Side-chain substitutions in a minibinder against a Campylobacter malonyl-[acp] methyltransferase

The target was a malonyl-[acp] methyltransferase from Campylobacter, possibly a single domain of the protein. The site comprised helices and loops in which hydrophobic side chains lay among polar residues and accessible backbone groups. The binder was an 84-residue helical miniprotein.

Target sequence: MKFKSAKFYDLYAKPQIYAANALIQSLKDYRQNFKDIYEIGAGSGVLTRLIIDNLSYENLILNDLYESEFMSKFRTQIGDISNLQIQNRQDLIISSSVFQWINALENLANRLKFSLKSGGILAFSIFIDGTLRELSSFTNQGLEYKNLAQLKAIFGKKFEILTIKEQEIKLKFSNLKELLTHLKHTGVNNIKGEFKLTKSSYKALNSHFNDDFSLSYKFAILILKN

Starting binder: MSREEFLDRLFEIAEDIIDEGEEELDPEALAQFILAVILIMIQFKMQFYRNYGDYRDPEERERFMEEMLREFERELREARRRYQ

All structures and binding effects described here were inferred by computation, and none was observed experimentally. In each round, a script made substitutions in the best design so far, termed the incumbent. Substituted positions always belong to the binder, and the partners they contact belong to the target.

1. The first round introduced Phe11→Trp + Tyr49→Arg. One would expect this variant to bind about as tightly as the starting design, which remained the incumbent. In helix 1, Trp11 kept the phenylalanine's contacts with target Lys184 and Phe195 but lost Ile191. In helix 2, Tyr49 had rested against Val188, whereas Arg49 lay against Trp101. Arginine can stack on an aromatic ring, so one contact may have replaced the other.

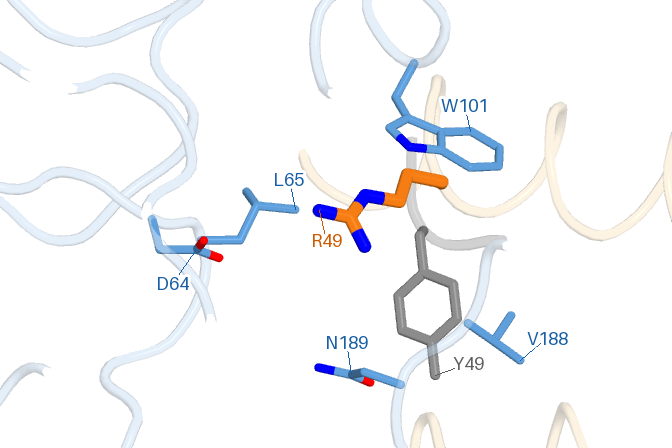
Tyr49→Arg near target Trp101 and Val188, with the old side chain gray, the new one orange and target residues blue. In every panel, a dashed line is a polar contact in that particular model; the text counts only contacts that most of the models share.

2. For Phe11→Trp alone, the predicted affinity held steady, and the substitution was not retained. The indole again met target Lys184 and Phe195 without Ile191. Binder Met41 lost contact with Phe195, while Met46 gained Tyr145. The larger ring appeared to redistribute the packing without improving it.

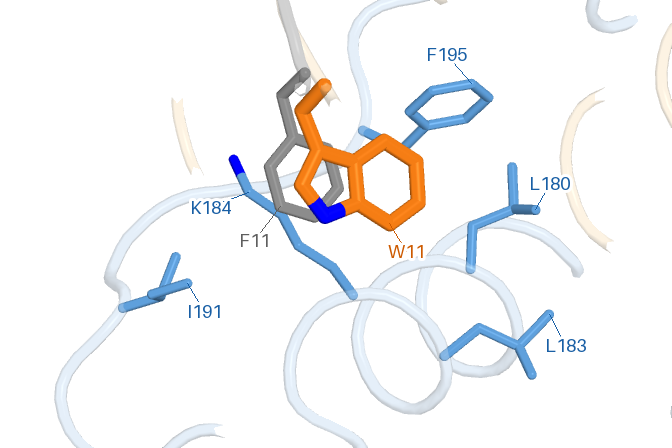
Phe11→Trp with target Lys184, Ile191 and Phe195.

3. In comparison to the incumbent, the binder carrying Phe11→Pro + Ala31→Glu showed a predicted loss of affinity and was discarded. Pro11 touched only target Lys184, giving up Ile191 and Phe195. In helix 2, Glu31 hydrogen-bonded to His208 and met Ala204, but lost the alanine's contact with Leu205. Proline disrupts helical hydrogen bonding, and glutamate brought charge to a partly nonpolar surface, so either could have been responsible.

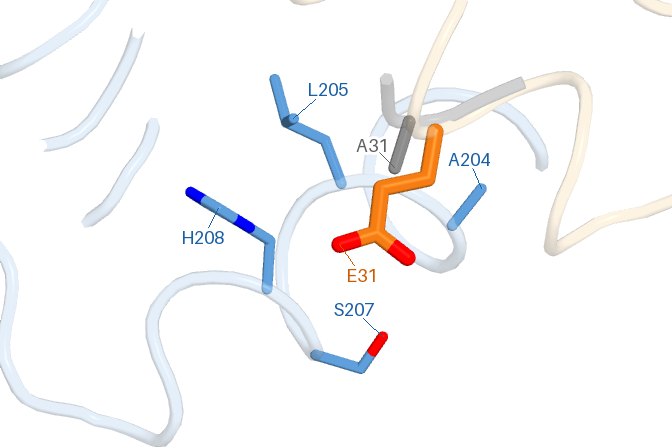
Ala31→Glu with target Ala204, Leu205 and His208.

4. One would expect the Phe11→Leu variant to bind just as tightly as the incumbent, which stayed in place. Leucine relinquished target Lys184 and Ile191 but still lay against Phe195. An aromatic ring thus seemed dispensable at position 11, perhaps because a smaller hydrophobic side chain could still cover Phe195.

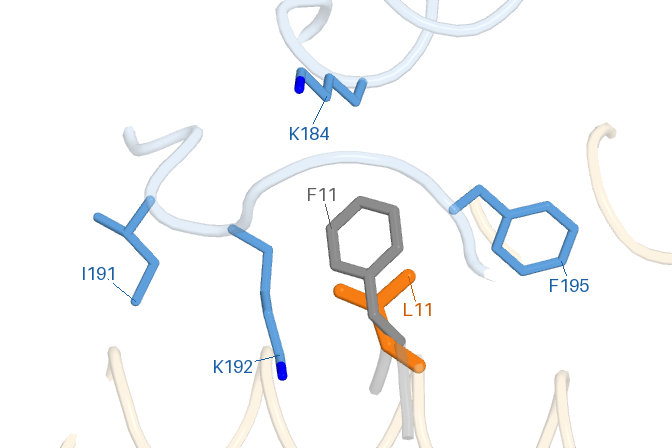
Phe11→Leu with target Lys184, Ile191 and Phe195.

5. For the Gln43→Asn variant, the predicted affinity improved, and it became the incumbent. Gln43, in helix 2, had only grazed target Leu143 and Glu144. Asn43 settled against both and hydrogen-bonded to the backbone of Gly142 and Glu144. Nearby, binder Met46 gained contacts with Glu144 and Tyr145, and Gln47 bonded to Glu144, although Arg50 lost its bond to Asn103. Shortening the side chain by one methylene probably placed the amide at a better distance from the loop backbone.

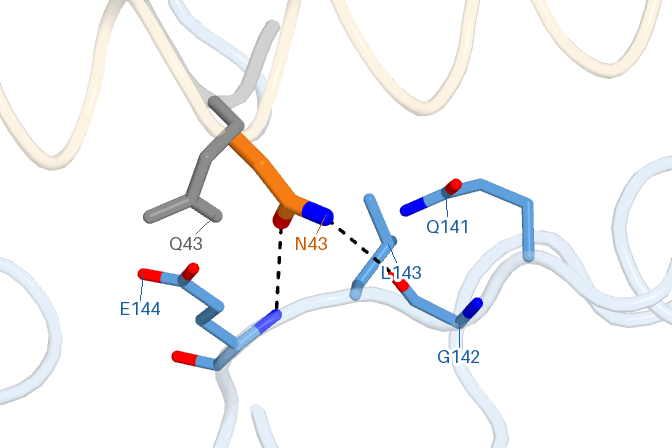
Gln43→Asn with target Gly142, Leu143 and Glu144.

6. Relative to the new incumbent, the binder carrying Leu35→Ala showed no predicted change in affinity and was not kept. Leu35, in helix 2, had nestled among target Leu135, Leu205, His208 and Phe209, whereas alanine only brushed Leu135 and Thr139. Binder Glu28 and Ala31 also lost contact with His208. The contacts did not explain why so much packing could be spared.

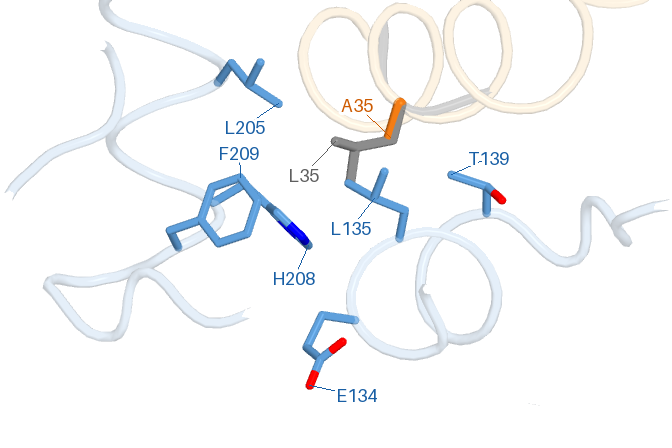
Leu35→Ala with target Leu135, Leu205, His208 and Phe209.

7. The Phe11→Trp + Ile42→Leu variant would be expected to bind as tightly as the incumbent, which was retained. In the incumbent's model, Phe11 lay along target Gly193, Glu194 and Phe195, while Trp11 met Lys184 and Phe195. Leu42, in helix 2, preserved the isoleucine's contact with Leu143, suggesting that either isomer suited this nonpolar partner.

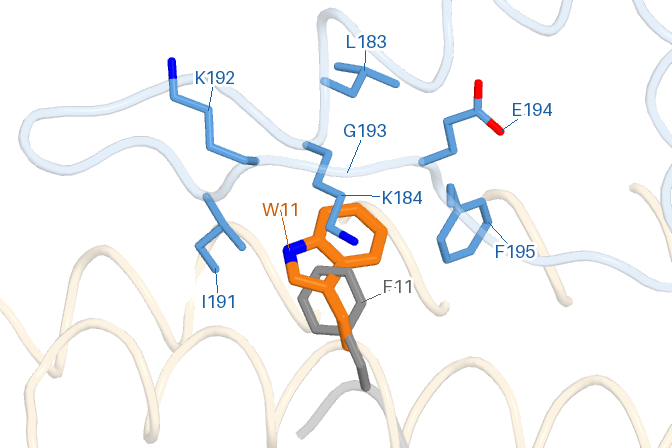
Phe11→Trp with target Lys184, Gly193, Glu194 and Phe195.

8. For Ala31→Ser + Ile40→Ser, the predicted affinity declined, and the pair was rejected. Ser31 touched target Ala204, Leu205 and His208, as alanine had. Ile40, in helix 2, had leaned on Gln141, which serine scarcely reached. That lost packing was a plausible cause, but a hydroxyl beside Leu205 or serine's low helix propensity could also have contributed.

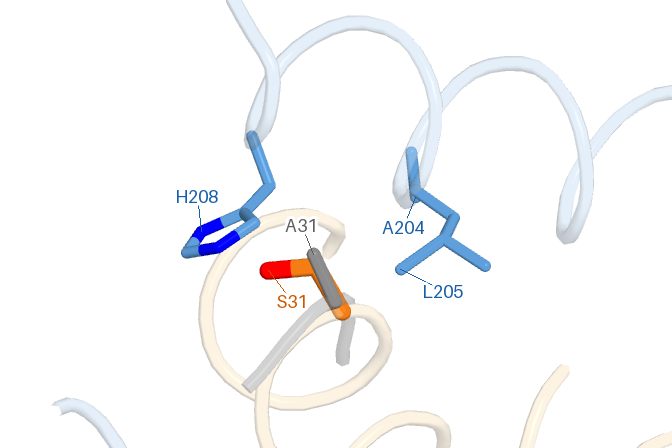
Ala31→Ser with target Ala204, Leu205 and His208.

9. Compared with the incumbent, the binder carrying Tyr49→Lys showed unchanged predicted affinity and was set aside. Tyr49 by then rested against target Trp101, and lysine did likewise. Its long aliphatic stem could presumably cover the indole in place of a ring.

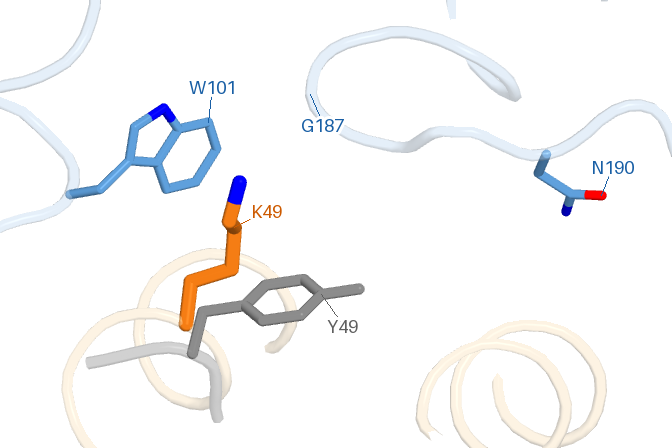
Tyr49→Lys with target Trp101 and Gly187.

10. One would expect the Glu22→Asp variant to bind about as well as the incumbent, which it did not replace. Glu22, in helix 1, had hydrogen-bonded to target Thr198 and Ser201 and lain against Thr198. Aspartate lost that packing but bonded to Thr198 and Ser200. The cluster of hydroxyl groups apparently offered partners to a carboxylate of either length.

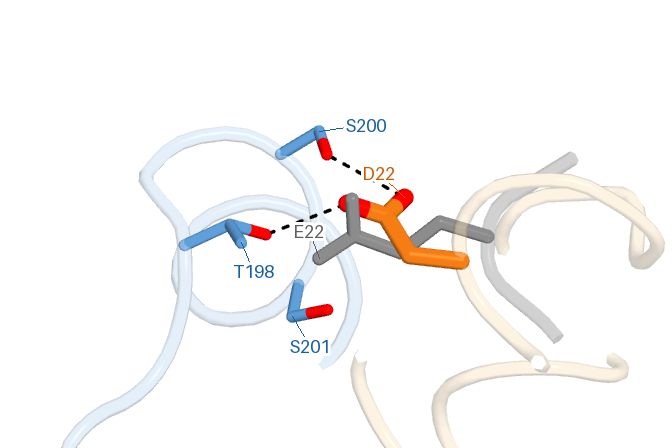
Glu22→Asp with target Thr198, Ser200 and Ser201.

11. For Phe11→Trp, now alone on the Asn43 background, the predicted affinity held steady, and phenylalanine was kept. The side chain shifted from target Gly193 and Glu194 to Lys184 and Ile191, maintaining contact with Phe195. Binder Met41 again lost Phe195, which may have offset any benefit from the larger ring.

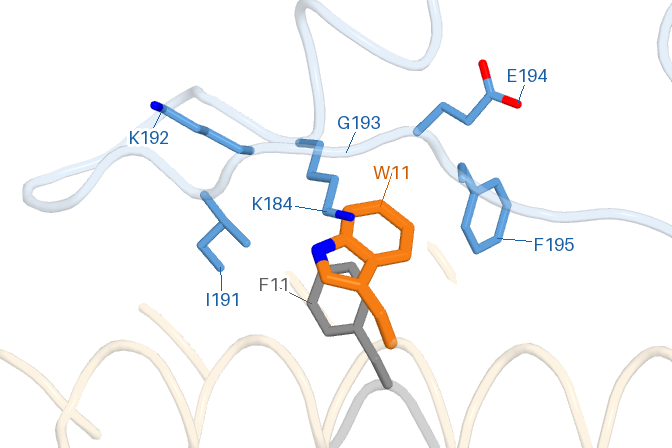
Phe11→Trp with target Lys184, Ile191, Gly193 and Phe195.

12. In comparison to the incumbent, the binder carrying Ala14→Leu + Gln47→Asn showed lower predicted affinity and was dropped. Leu14, in helix 1, pressed against target Phe195, which alanine had hardly reached. Asn47, in helix 2, lost the glutamine's hydrogen bond to Glu144. Binder Arg3 also parted from Tyr66, and Glu15 from Lys196. Crowding by leucine or the asparagine's shorter reach might explain the decline; the two were not separated.

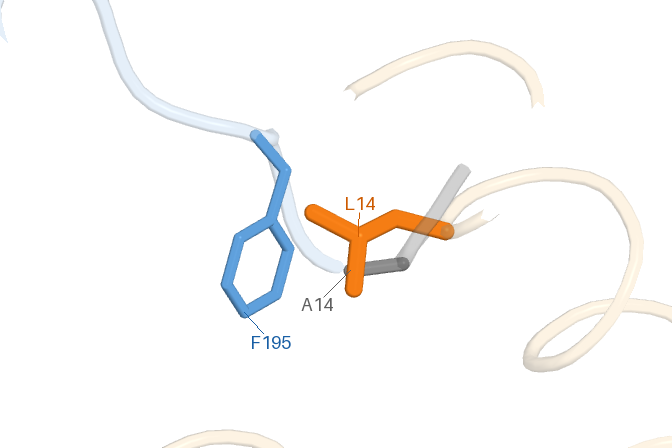
Ala14→Leu with target Phe195.

13. The Glu28→Ala variant would be expected to match the incumbent in affinity, and it was not adopted. Glu28, early in helix 2, had hydrogen-bonded to target His208, while alanine made no persistent contact. The bond probably contributed little, as is common when water competes for polar groups.

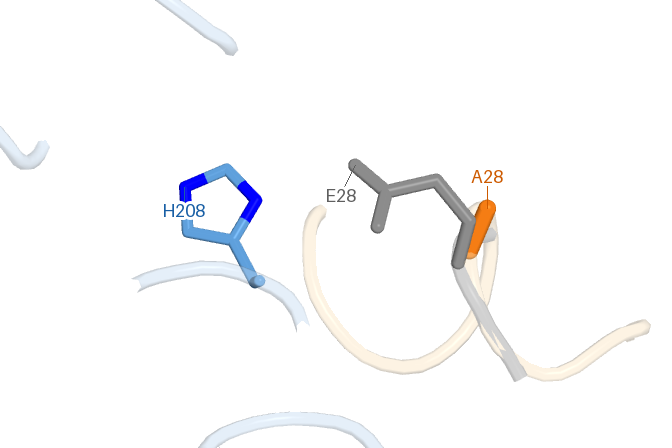
Glu28→Ala with target His208.

14. For the Lys45→Met variant, the predicted affinity stayed level, leaving the incumbent unchanged. In this comparison Lys45, in helix 2, only skimmed target Trp101 and Ile191. Methionine made fuller contact with Ile191, a chemically suitable partner, but without evident benefit.

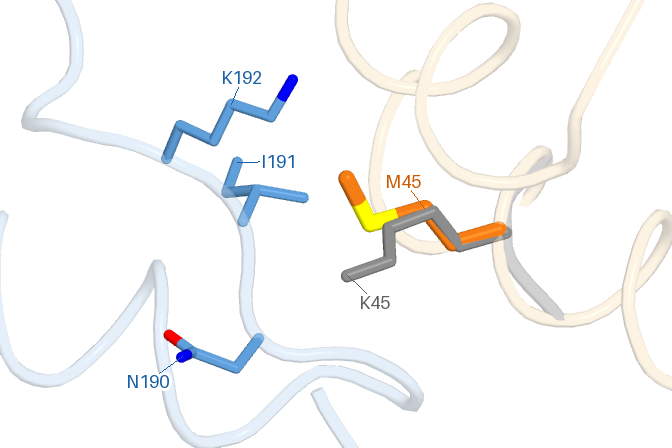
Lys45→Met with target Asn190, Ile191 and Lys192.

15. Relative to the incumbent, the binder carrying Leu7→Met + Glu15→Val showed a predicted gain in affinity, and both substitutions were carried forward. Leu7, in helix 1, had had marginal contact with target Lys192, whereas the flexible Met7 reached Val188. Val15 gave up the glutamate's packing and backbone hydrogen bond at Lys196, and only lightly touched Glu194, Phe195 and Lys196. Meanwhile, binder Asp8 and Glu22 gained bonds to the backbone of Lys192 and Thr198, respectively. Helix 1 may have seated better along this loop, though neither substitution could be credited individually.

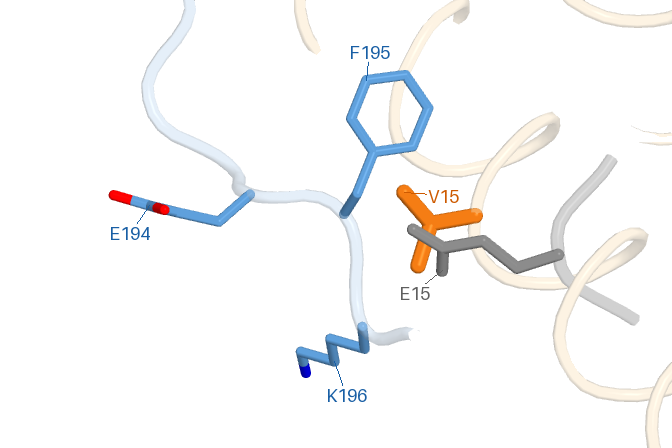
Glu15→Val with target Glu194, Phe195 and Lys196.

16. One would expect the Arg3→Pro variant to bind more weakly than the new incumbent, and arginine was retained. Arg3, at the start of helix 1, had lain against target Tyr66, but proline found no lasting partner. The backbone bonds made by binder Asp8 and Glu22 also disappeared, despite added packing from Ile18, Ile34 and Met41. Arginine's long side chain may have helped to hold the helix in position.

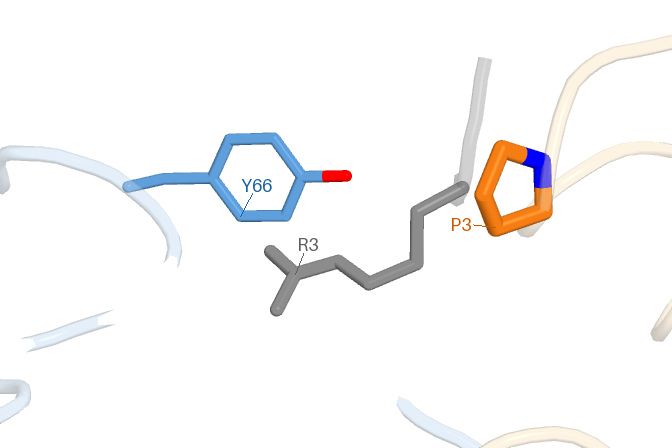
Arg3→Pro with target Tyr66.

17. For Tyr49→Lys on this background, the predicted affinity held steady, and tyrosine stayed. Both residues rested on target Trp101 and hydrogen-bonded to the backbone of Gly187. Lysine's stem and amino group seemingly stood in for the ring and hydroxyl.

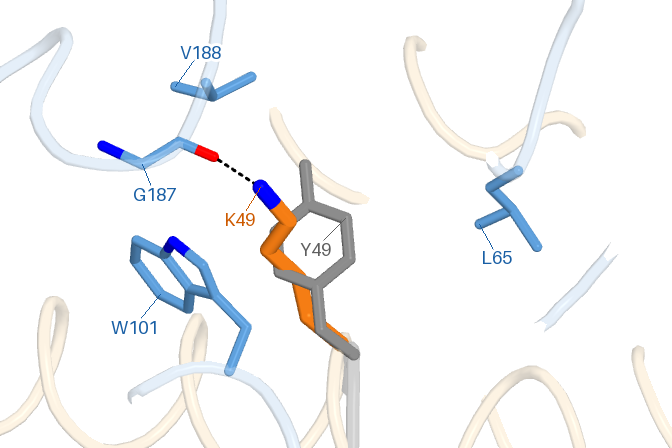
Tyr49→Lys with target Trp101 and Gly187.

18. In comparison to the incumbent, the binder carrying Lys45→Phe + Gly53→Tyr showed a predicted loss of affinity and was rejected. Lys45 had here bonded to the backbone of target Lys184 and Thr186, which Phe45 exchanged for packing against Trp101, Val188 and Ile191. In helix 2, Tyr53 met Leu65 and Tyr66 and bonded to the latter, but the glycine's backbone bond to Asn83 was lost. Binder Met7 also left Val188, and Asp8 left Lys192. The added bulk may have displaced better interactions, although neither ring was tested alone.

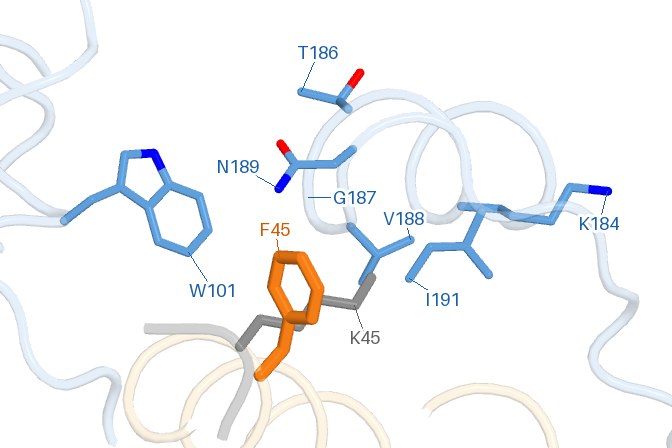
Lys45→Phe with target Trp101, Lys184, Thr186, Val188 and Ile191.

The best design was that of round 15, combining Leu7→Met + Glu15→Val + Gln43→Asn. It was predicted to bind far better than the starting design, and its interface was modelled with confidence.

Final binder: MSREEFMDRLFEIAVDIIDEGEEELDPEALAQFILAVILIMINFKMQFYRNYGDYRDPEERERFMEEMLREFERELREARRRYQ

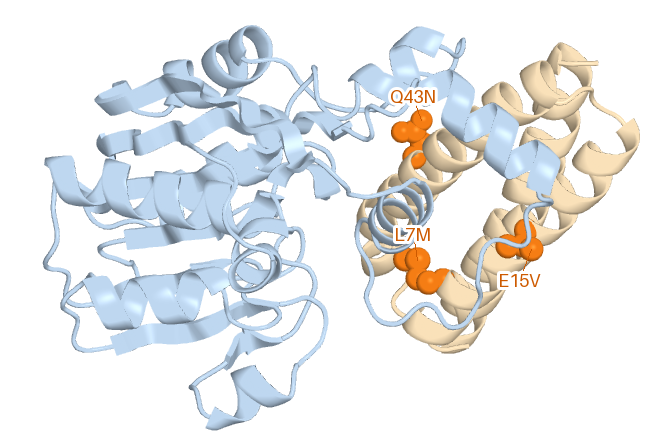
The final complex, with the target pale blue, the binder pale orange and side chains that differ from the start as orange spheres.

The predictions favored a hydrophobic binding face accompanied by polar groups placed against the target's loop backbone. The clearest preference was for asparagine over glutamine at binder position 43, facing target Gly142 and Glu144. Met7 and Val15 were favored as a pair, and Arg3 was preferred to proline beside target Tyr66. In the final model, binder Phe11, Ile18 and Ile38 covered target Phe195, Leu39 and Ile42 met Leu143, and Met46 and Tyr49 met Trp101, while Asp8, Glu22, Lys45 and Arg50 supplied further bonds to the backbone.

Several positions were permissive. Position 11 accepted phenylalanine, tryptophan or leucine, position 49 tyrosine or lysine, and position 22 either acidic residue, while Glu28 and even Leu35 could be reduced to alanine. The predictions argued against proline at position 3 and against the pairs Pro11 with Glu31, Ser31 with Ser40, Leu14 with Asn47, and Phe45 with Tyr53. Overall, they favored side chains of suitable reach over additional bulk.